Nanobody variants against the phosphocarrier protein HPr

HPr is a small bacterial protein that relays a phosphoryl group in the sugar phosphotransferase system. The site in question spans two helices and their adjoining loops, where small nonpolar side chains lie among mostly acidic charged ones.

Target sequence: MKEFKYTIKDPVGIHARPAGLLVKELTAFSSNVSIHRGEDSCDGKKLLAMMKLRVKQGEEIILRVEGPDEDAATAAAKAFIESTL

Starting nanobody (VHH): AVQLQASGGGFVQPGGSLRLSCAASGFTSDNYLMGWFRQAPGKEREFVSYIRWSDGKTYYEDSVKGRFTISRDNSKNTVYLQMNSLRAEDTATYYCAAVEINARRNSATRYWGQGTQVTVSS

This is the structural model for those sequences.
Amino acid sequence: MKEFKYTIKDPVGIHARPAGLLVKELTAFSSNVSIHRGEDSCDGKKLLAMMKLRVKQGEEIILRVEGPDEDAATAAAKAFIESTL
Amino acid sequence: AVQLQASGGGFVQPGGSLRLSCAASGFTSDNYLMGWFRQAPGKEREFVSYIRWSDGKTYYEDSVKGRFTISRDNSKNTVYLQMNSLRAEDTATYYCAAVEINARRNSATRYWGQGTQVTVSS
Repeated sequence: MKEFKYTIKDPVGIHARPAGLLVKELTAFSSNVSIHRGEDSCDGKKLLAMMKLRVKQGEEIILRVEGPDEDAATAAAKAFIESTL
Repeated sequence: AVQLQASGGGFVQPGGSLRLSCAASGFTSDNYLMGWFRQAPGKEREFVSYIRWSDGKTYYEDSVKGRFTISRDNSKNTVYLQMNSLRAEDTATYYCAAVEINARRNSATRYWGQGTQVTVSS
């Protein structure tokens, strides 16, 4: 299992456009992905669930990835998130 | 069955370079990743790099970005890891690894090759 912590810098937070692109990126991998905001979490491959998490600028999320391709999935997610959010 | 055969390890001074190779056989499609993990004494095996075979997209662990380059030769089913600017902390056993993905079954299988030793020391 891989874990990645990140503080959102985008002034709108996690909004529909970057969320959709992140879901598309993560869906290429077989690993399970969850995104955590405090005690709330969502399936990282489900756009509407991610939007309902309502993550804002300055909030820390935790990405948890588990599966045989977890390392590649985490690297892909990290690169996208750091460059976009 | 998937078979992975790694080579190219050795001794090198800090700042030096090595190139690792891994030849593969036995995949049933192009839906796989090939790459490298490493394990230093007393540490867990850690991810280094993967390349996705279908489109050549590459993934790196942060500590090796900019220093290591993964590449492939499709005609030989072989991946290469070019390791530049080597540091003492890169000393480890390097393992070729692959993940074959079956999207229809929502499953994936990881395979390991034999380790090859890389030692970076003055």

Residues are numbered sequentially along each chain, without an antibody numbering scheme. All structures and changes in binding are computed, and none is measured.

In the starting model, the binder's CDR3 meets the target's Pro68 through Val99, Ala108 and Arg110. Arg110 also pairs with the target's Asp71, which rests against framework residues Phe37 and Phe47. In CDR2, Tyr50 and Tyr59 lie on the patch around the target's Ala72, and Lys57 reaches its Glu25. Framework Asp62 pairs with the target's Lys78, close to the like charge of its Glu82. Each mutant is compared with the parent sequence, meaning the best design up to that point.

1. K57N in CDR2 and R110T in CDR3 replace two positive side chains with shorter, neutral ones. Lys57 forms a salt bridge with the target's Glu25. Arg110 forms one with the target's Asp71, while lying against Pro68 and hydrogen bonding to its backbone. The modelled interaction gets weaker, and the parent sequence stays. No reliable pose emerges. Losing the charge pairs is a likely cause, though the two mutations cannot be judged separately.

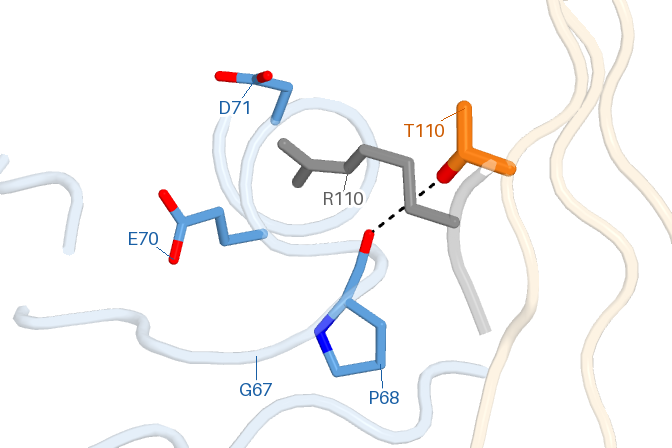
R110T is shown with the old side chain in gray, the new one in orange, and the target's Gly67, Pro68, Glu70 and Asp71 in blue. The close-ups each come from a single predicted structure, whose polar contacts are dashed; the text counts only contacts that most of the models share.

2. S107R and R110T change two CDR3 positions. Ser107 only grazes the target's Ser30, while Arg110 engages its Pro68 and Asp71. This mutant comes out far behind in the prediction and cannot be placed with confidence. An arginine nearby in the loop apparently does not substitute for Arg110, even though the net charge is preserved.

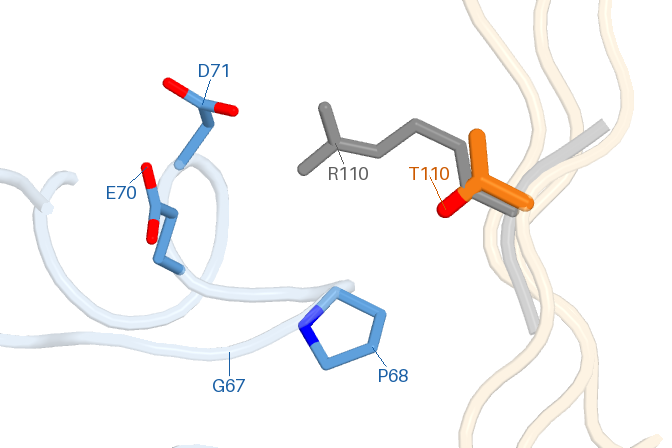
R110T is shown by the target's Gly67, Pro68, Glu70 and Asp71, with the mutant laid onto the parent's pose.

3. A103L enlarges a CDR3 alanine that has no consistent contact with the target. The mutant is expected to be a stronger binder and becomes the parent sequence. Leu103 rests against the target's Ala28 and Phe29, and the binder's Ile101 now meets the target's Asp69. The longer side chain probably buries nonpolar surface that alanine cannot reach.

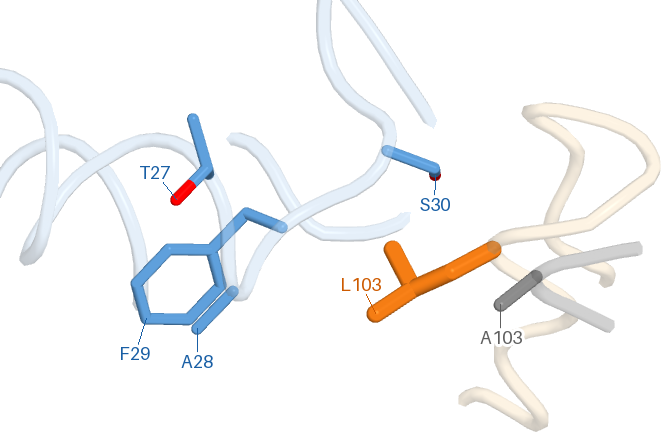
A103L is shown beside the target's Thr27, Ala28, Phe29 and Ser30.

4. R110F puts an aromatic ring in place of the CDR3 arginine that holds the target's Pro68 and Asp71. The modelled interaction gets much weaker, so Arg110 stays. There is no trustworthy pose to inspect. Phenylalanine could in principle lie against proline, but it offers neither a charge nor a side-chain hydrogen bond, which suggests that these polar interactions matter here.

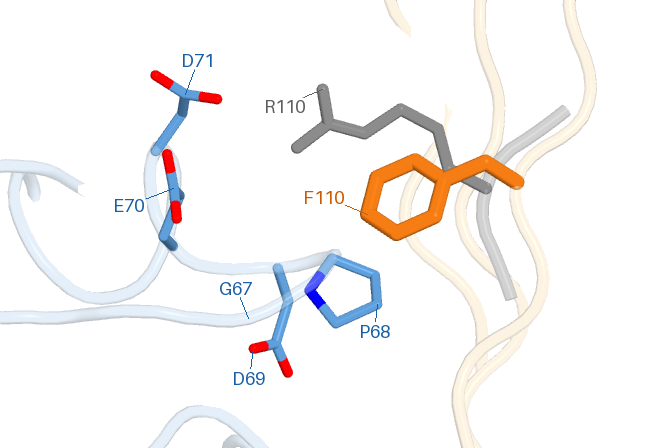
R110F is shown near the target's Gly67 through Asp71, with the mutant laid onto the parent's pose.

5. L103N exchanges the CDR3 leucine lying on the target's Ala28 and Phe29 for a polar residue of similar size. It comes out behind in the prediction and is set aside. Asn103 makes no lasting contact, and the binder's Ile101 loses touch with the target's Asp69. Together with the alanine comparison, this suggests that position 103 needs nonpolar character as well as reach.

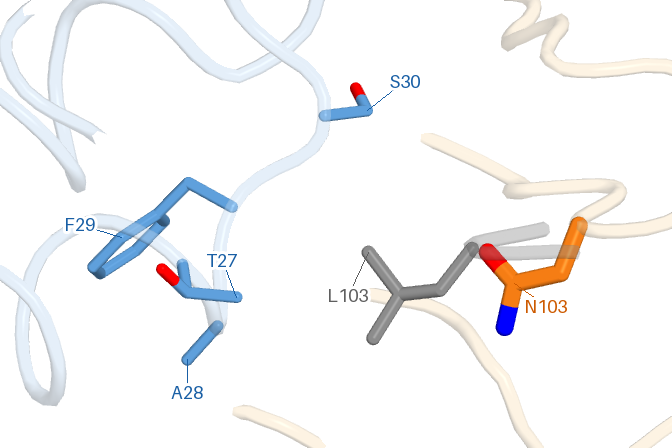
L103N is shown with the target's Thr27, Ala28, Phe29 and Ser30.

6. K57R in CDR2 is combined with S107E in CDR3. Lys57 pairs with the target's Glu25, and Ser107 brushes its Ser30. The modelled interaction gets stronger, and both mutations enter the parent sequence. Arg57 keeps the salt bridge, while Glu107 stays at the fringe by Ser30. Arginine's broad guanidinium group may suit the carboxylate better, but the contacts are essentially unchanged and neither mutation can be credited alone.

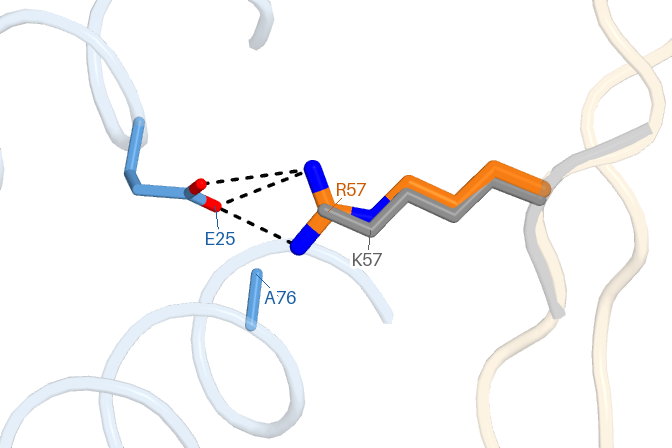
K57R is shown with the target's Glu25 and Ala76.

7. R110Y replaces the CDR3 arginine at the target's Pro68 and Asp71 with a ring bearing a hydroxyl. The mutant is expected to be a much weaker binder and is dropped. Tyr110 merely skims the target from Pro68 to Ala72. The binder's Phe47 trades the target's Asp71 for Ala75, and its Tyr59 loses the target's Phe29 and Ala72. Meanwhile, the binder's Tyr50 settles on Ala72 and its Arg52 pairs with the target's Glu25. These scattered changes suggest that Arg110 helps seat the whole nanobody.

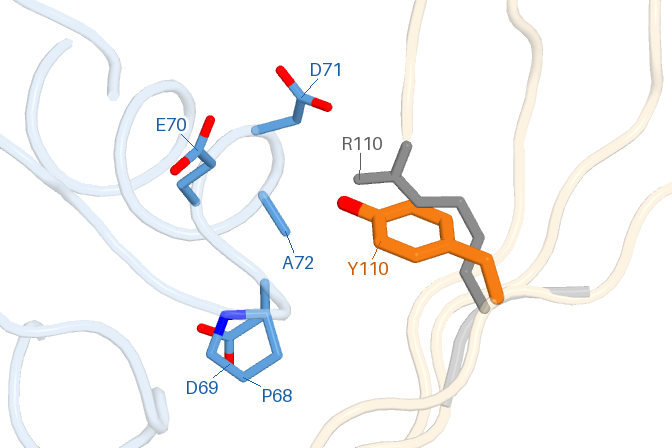
R110Y is shown along the target's Pro68 through Ala72, with the parent laid onto the mutant's pose.

8. Y59W enlarges the CDR2 aromatic that covers the target's Phe29, Ala72, Ala75 and Ala76. The prediction puts it behind the parent sequence, which keeps Tyr59. Trp59 retains the patch except for Ala72. The binder's Leu33 also loses that alanine, while its Tyr50 gains it. The larger ring probably fits less neatly among its neighbours.

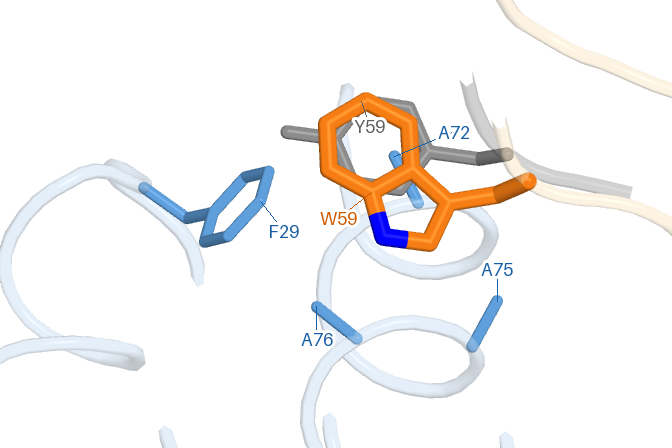
Y59W is shown against the target's Phe29, Ala72, Ala75 and Ala76.

9. I101N introduces an amide in CDR3 where isoleucine leans on the target's Asp69. The modelled interaction gets weaker, and Ile101 is retained. Asn101 forms a hydrogen bond to the target's Ser30 instead. That bond may gain little over the ones both groups could make with water, and so fail to repay the lost nonpolar bulk.

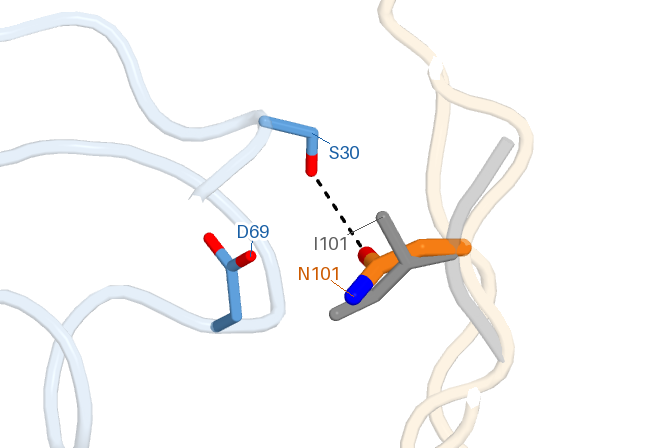
I101N is shown with the target's Ser30 and Asp69.

10. E107Y swaps the CDR3 glutamate that lightly touches the target's Ser30 for an aromatic residue. The two designs come out about level in the prediction, and the parent sequence stands. Tyr107 makes the same glancing contact, so the position seems too peripheral for this exchange to matter.

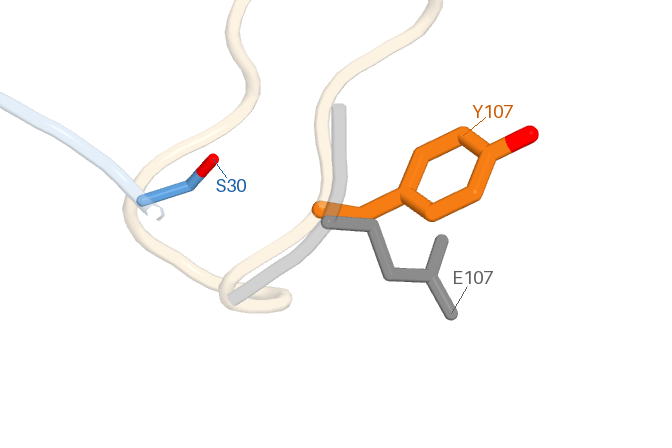
E107Y is shown beside the target's Ser30.

11. N31D adds a negative charge in CDR1, at an asparagine with no regular target contact. The mutant comes out ahead in the prediction and becomes the parent sequence. Asp31 has no regular contact either. Elsewhere, the binder's Arg52 gains a hydrogen bond to the backbone of the target's Ala28, and Ile101 of CDR3 no longer leans on the target's Asp69. An indirect effect on the loops is possible, but no contact at position 31 explains the gain.

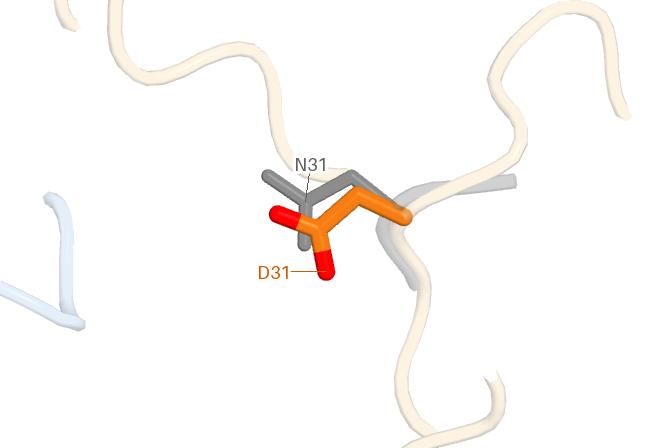
N31D is shown with no target residue close enough to be drawn.

12. L33Y in CDR1 comes with E107H in CDR3. Leu33 sits against the target's Asp69 and Ala72, and Glu107 grazes its Ser30. The mutant is expected to be a weaker binder, and neither mutation is kept. Tyr33 keeps leucine's partners, adds the target's Phe29 and hydrogen bonds to Asp69, while His107 has no stable contact. The binder's Ile101 replaces its Val99 against Asp69. The added contacts do not explain the decline, and either mutation could be responsible.

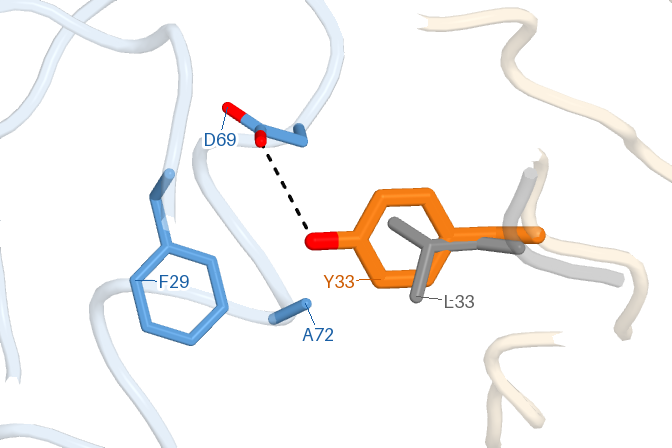
L33Y is shown with the target's Phe29, Asp69 and Ala72.

13. L103A and N106G trim two CDR3 side chains. Leu103 now covers the target's Ala28, Phe29 and Ser30, and Asn106 just reaches that serine. The modelled interaction gets weaker, leaving the parent sequence unchanged. Neither new residue stays in contact with the target. The earlier comparisons at position 103 make the lost leucine a likely cause, although glycine may also loosen the loop.

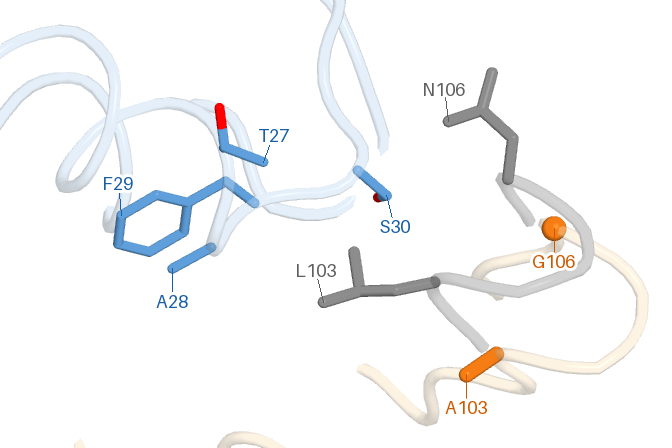
L103A and N106G are shown near the target's Thr27, Ala28, Phe29 and Ser30.

14. R52T shortens the CDR2 residue that hydrogen bonds to the backbone of the target's Ala28. This mutant falls far behind in the prediction, so Arg52 remains. No dependable pose is found. Threonine is probably too short to make that bond, and it also removes a positive charge facing an acidic site.

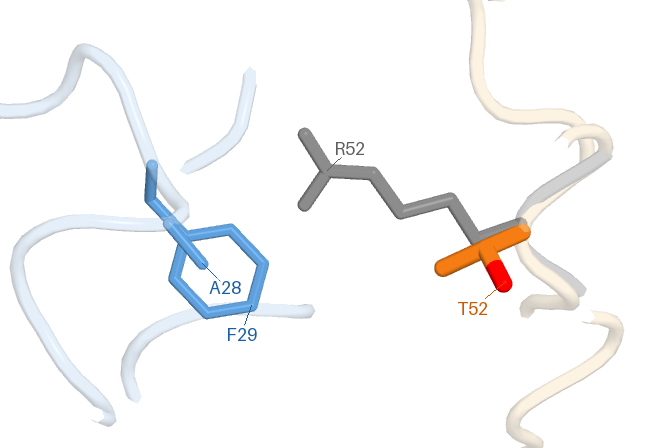
R52T is shown by the target's Ala28 and Phe29, with the mutant laid onto the parent's pose.

15. Y50H places a smaller, more polar ring in CDR2, where tyrosine by now only brushes the target's Asp71 and Ala72. A much weaker binder is expected, and the mutation is left out. His50 has no persistent target contact, and the nanobody shifts its pose. Tyrosine's light contacts hardly account for so large an effect, so it may instead support neighbouring binder side chains.

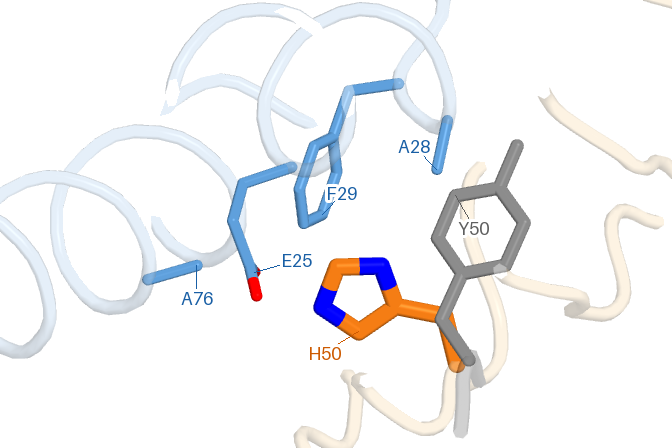
Y50H is shown with the target's Glu25, Ala28, Phe29 and Ala76, with the parent laid onto the mutant's pose.

16. E107Y is made again, now in a parent sequence carrying Asp31, with Glu107 still skimming the target's Ser30. The modelled interaction is about the same, and Glu107 stays. Tyr107 likewise only skims the serine, again suggesting that a negative charge is not required here.

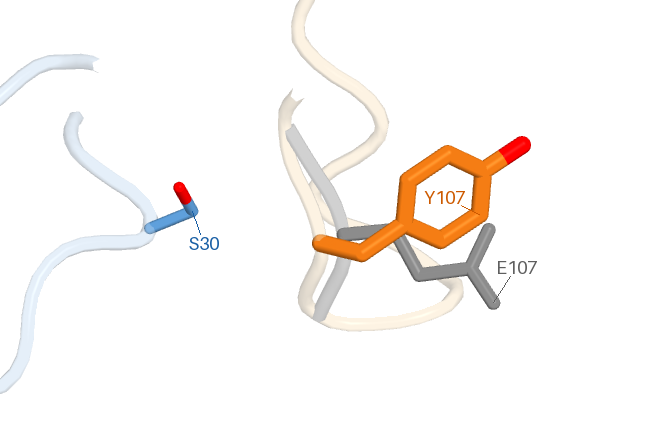
E107Y is shown next to the target's Ser30.

17. R110Y is also repeated in the parent sequence carrying Asp31, where Arg110 keeps its hold on the target's Pro68 and Asp71. The mutant comes out far behind in the prediction and is not carried forward. This time its pose is too uncertain to read. Tyrosine's hydroxyl appears unable to replace arginine's combined salt bridge and backbone hydrogen bond.

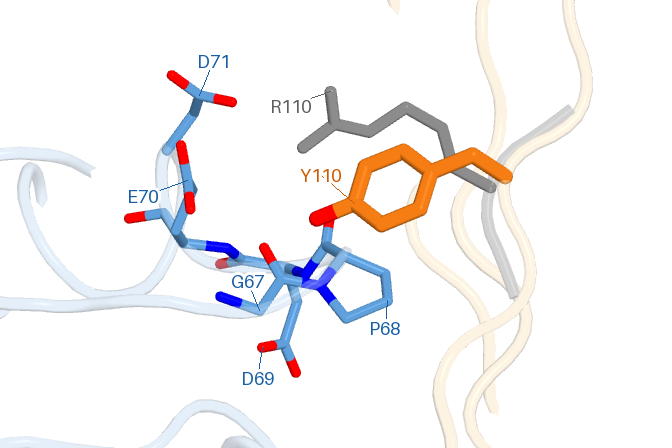
R110Y is shown near the target's Gly67 through Asp71, with the mutant laid onto the parent's pose.

The best design in the series is mutant 11, which carries N31D, K57R, A103L and S107E. It comes out far ahead of the start in the prediction, and its interface is modelled with confidence.

Final sequence: AVQLQASGGGFVQPGGSLRLSCAASGFTSDDYLMGWFRQAPGKEREFVSYIRWSDGRTYYEDSVKGRFTISRDNSKNTVYLQMNSLRAEDTATYYCAAVEINLRRNEATRYWGQGTQVTVSS

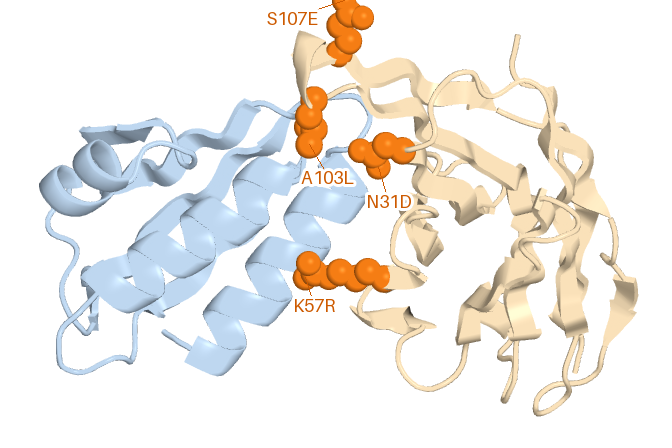
The final complex is shown with the target in pale blue, the binder in pale orange, and the side chains that differ from the start as orange spheres.

Against this face of HPr, the predictions favor arginines that reach acidic side chains or backbone, alongside closely fitted nonpolar contacts. In the binder, Arg110 serves the target's Pro68 and Asp71, and Arg52 serves the backbone of its Ala28. Replacing either alone carries a large predicted cost. Position 57 supplies a positive charge for the target's Glu25, with arginine favored only as tested together with Glu107.

For the nonpolar surface, the predictions prefer leucine to alanine or asparagine at binder position 103, over the target's Ala28 and Phe29. They prefer tyrosine to tryptophan at 59, over the target's Phe29, Ala72, Ala75 and Ala76. The binder's Leu33, Phe37, Phe47, Val99 and Ala108 complete the packing along the target's Pro68 to Ala72, and framework Asp62 pairs with the target's Lys78, though none of these is varied alone.

The predictions also favor the binder's Tyr50, Ile101 and Asp31 despite little direct contact in the final model, while position 107 accepts glutamate or tyrosine about equally. They argue against neutral replacements for Arg110 or Arg52, asparagine at 101 or 103, histidine at 50, and the pairing of Tyr33 with His107. An added hydrogen bond or a larger ring does not by itself make the modelled interaction stronger.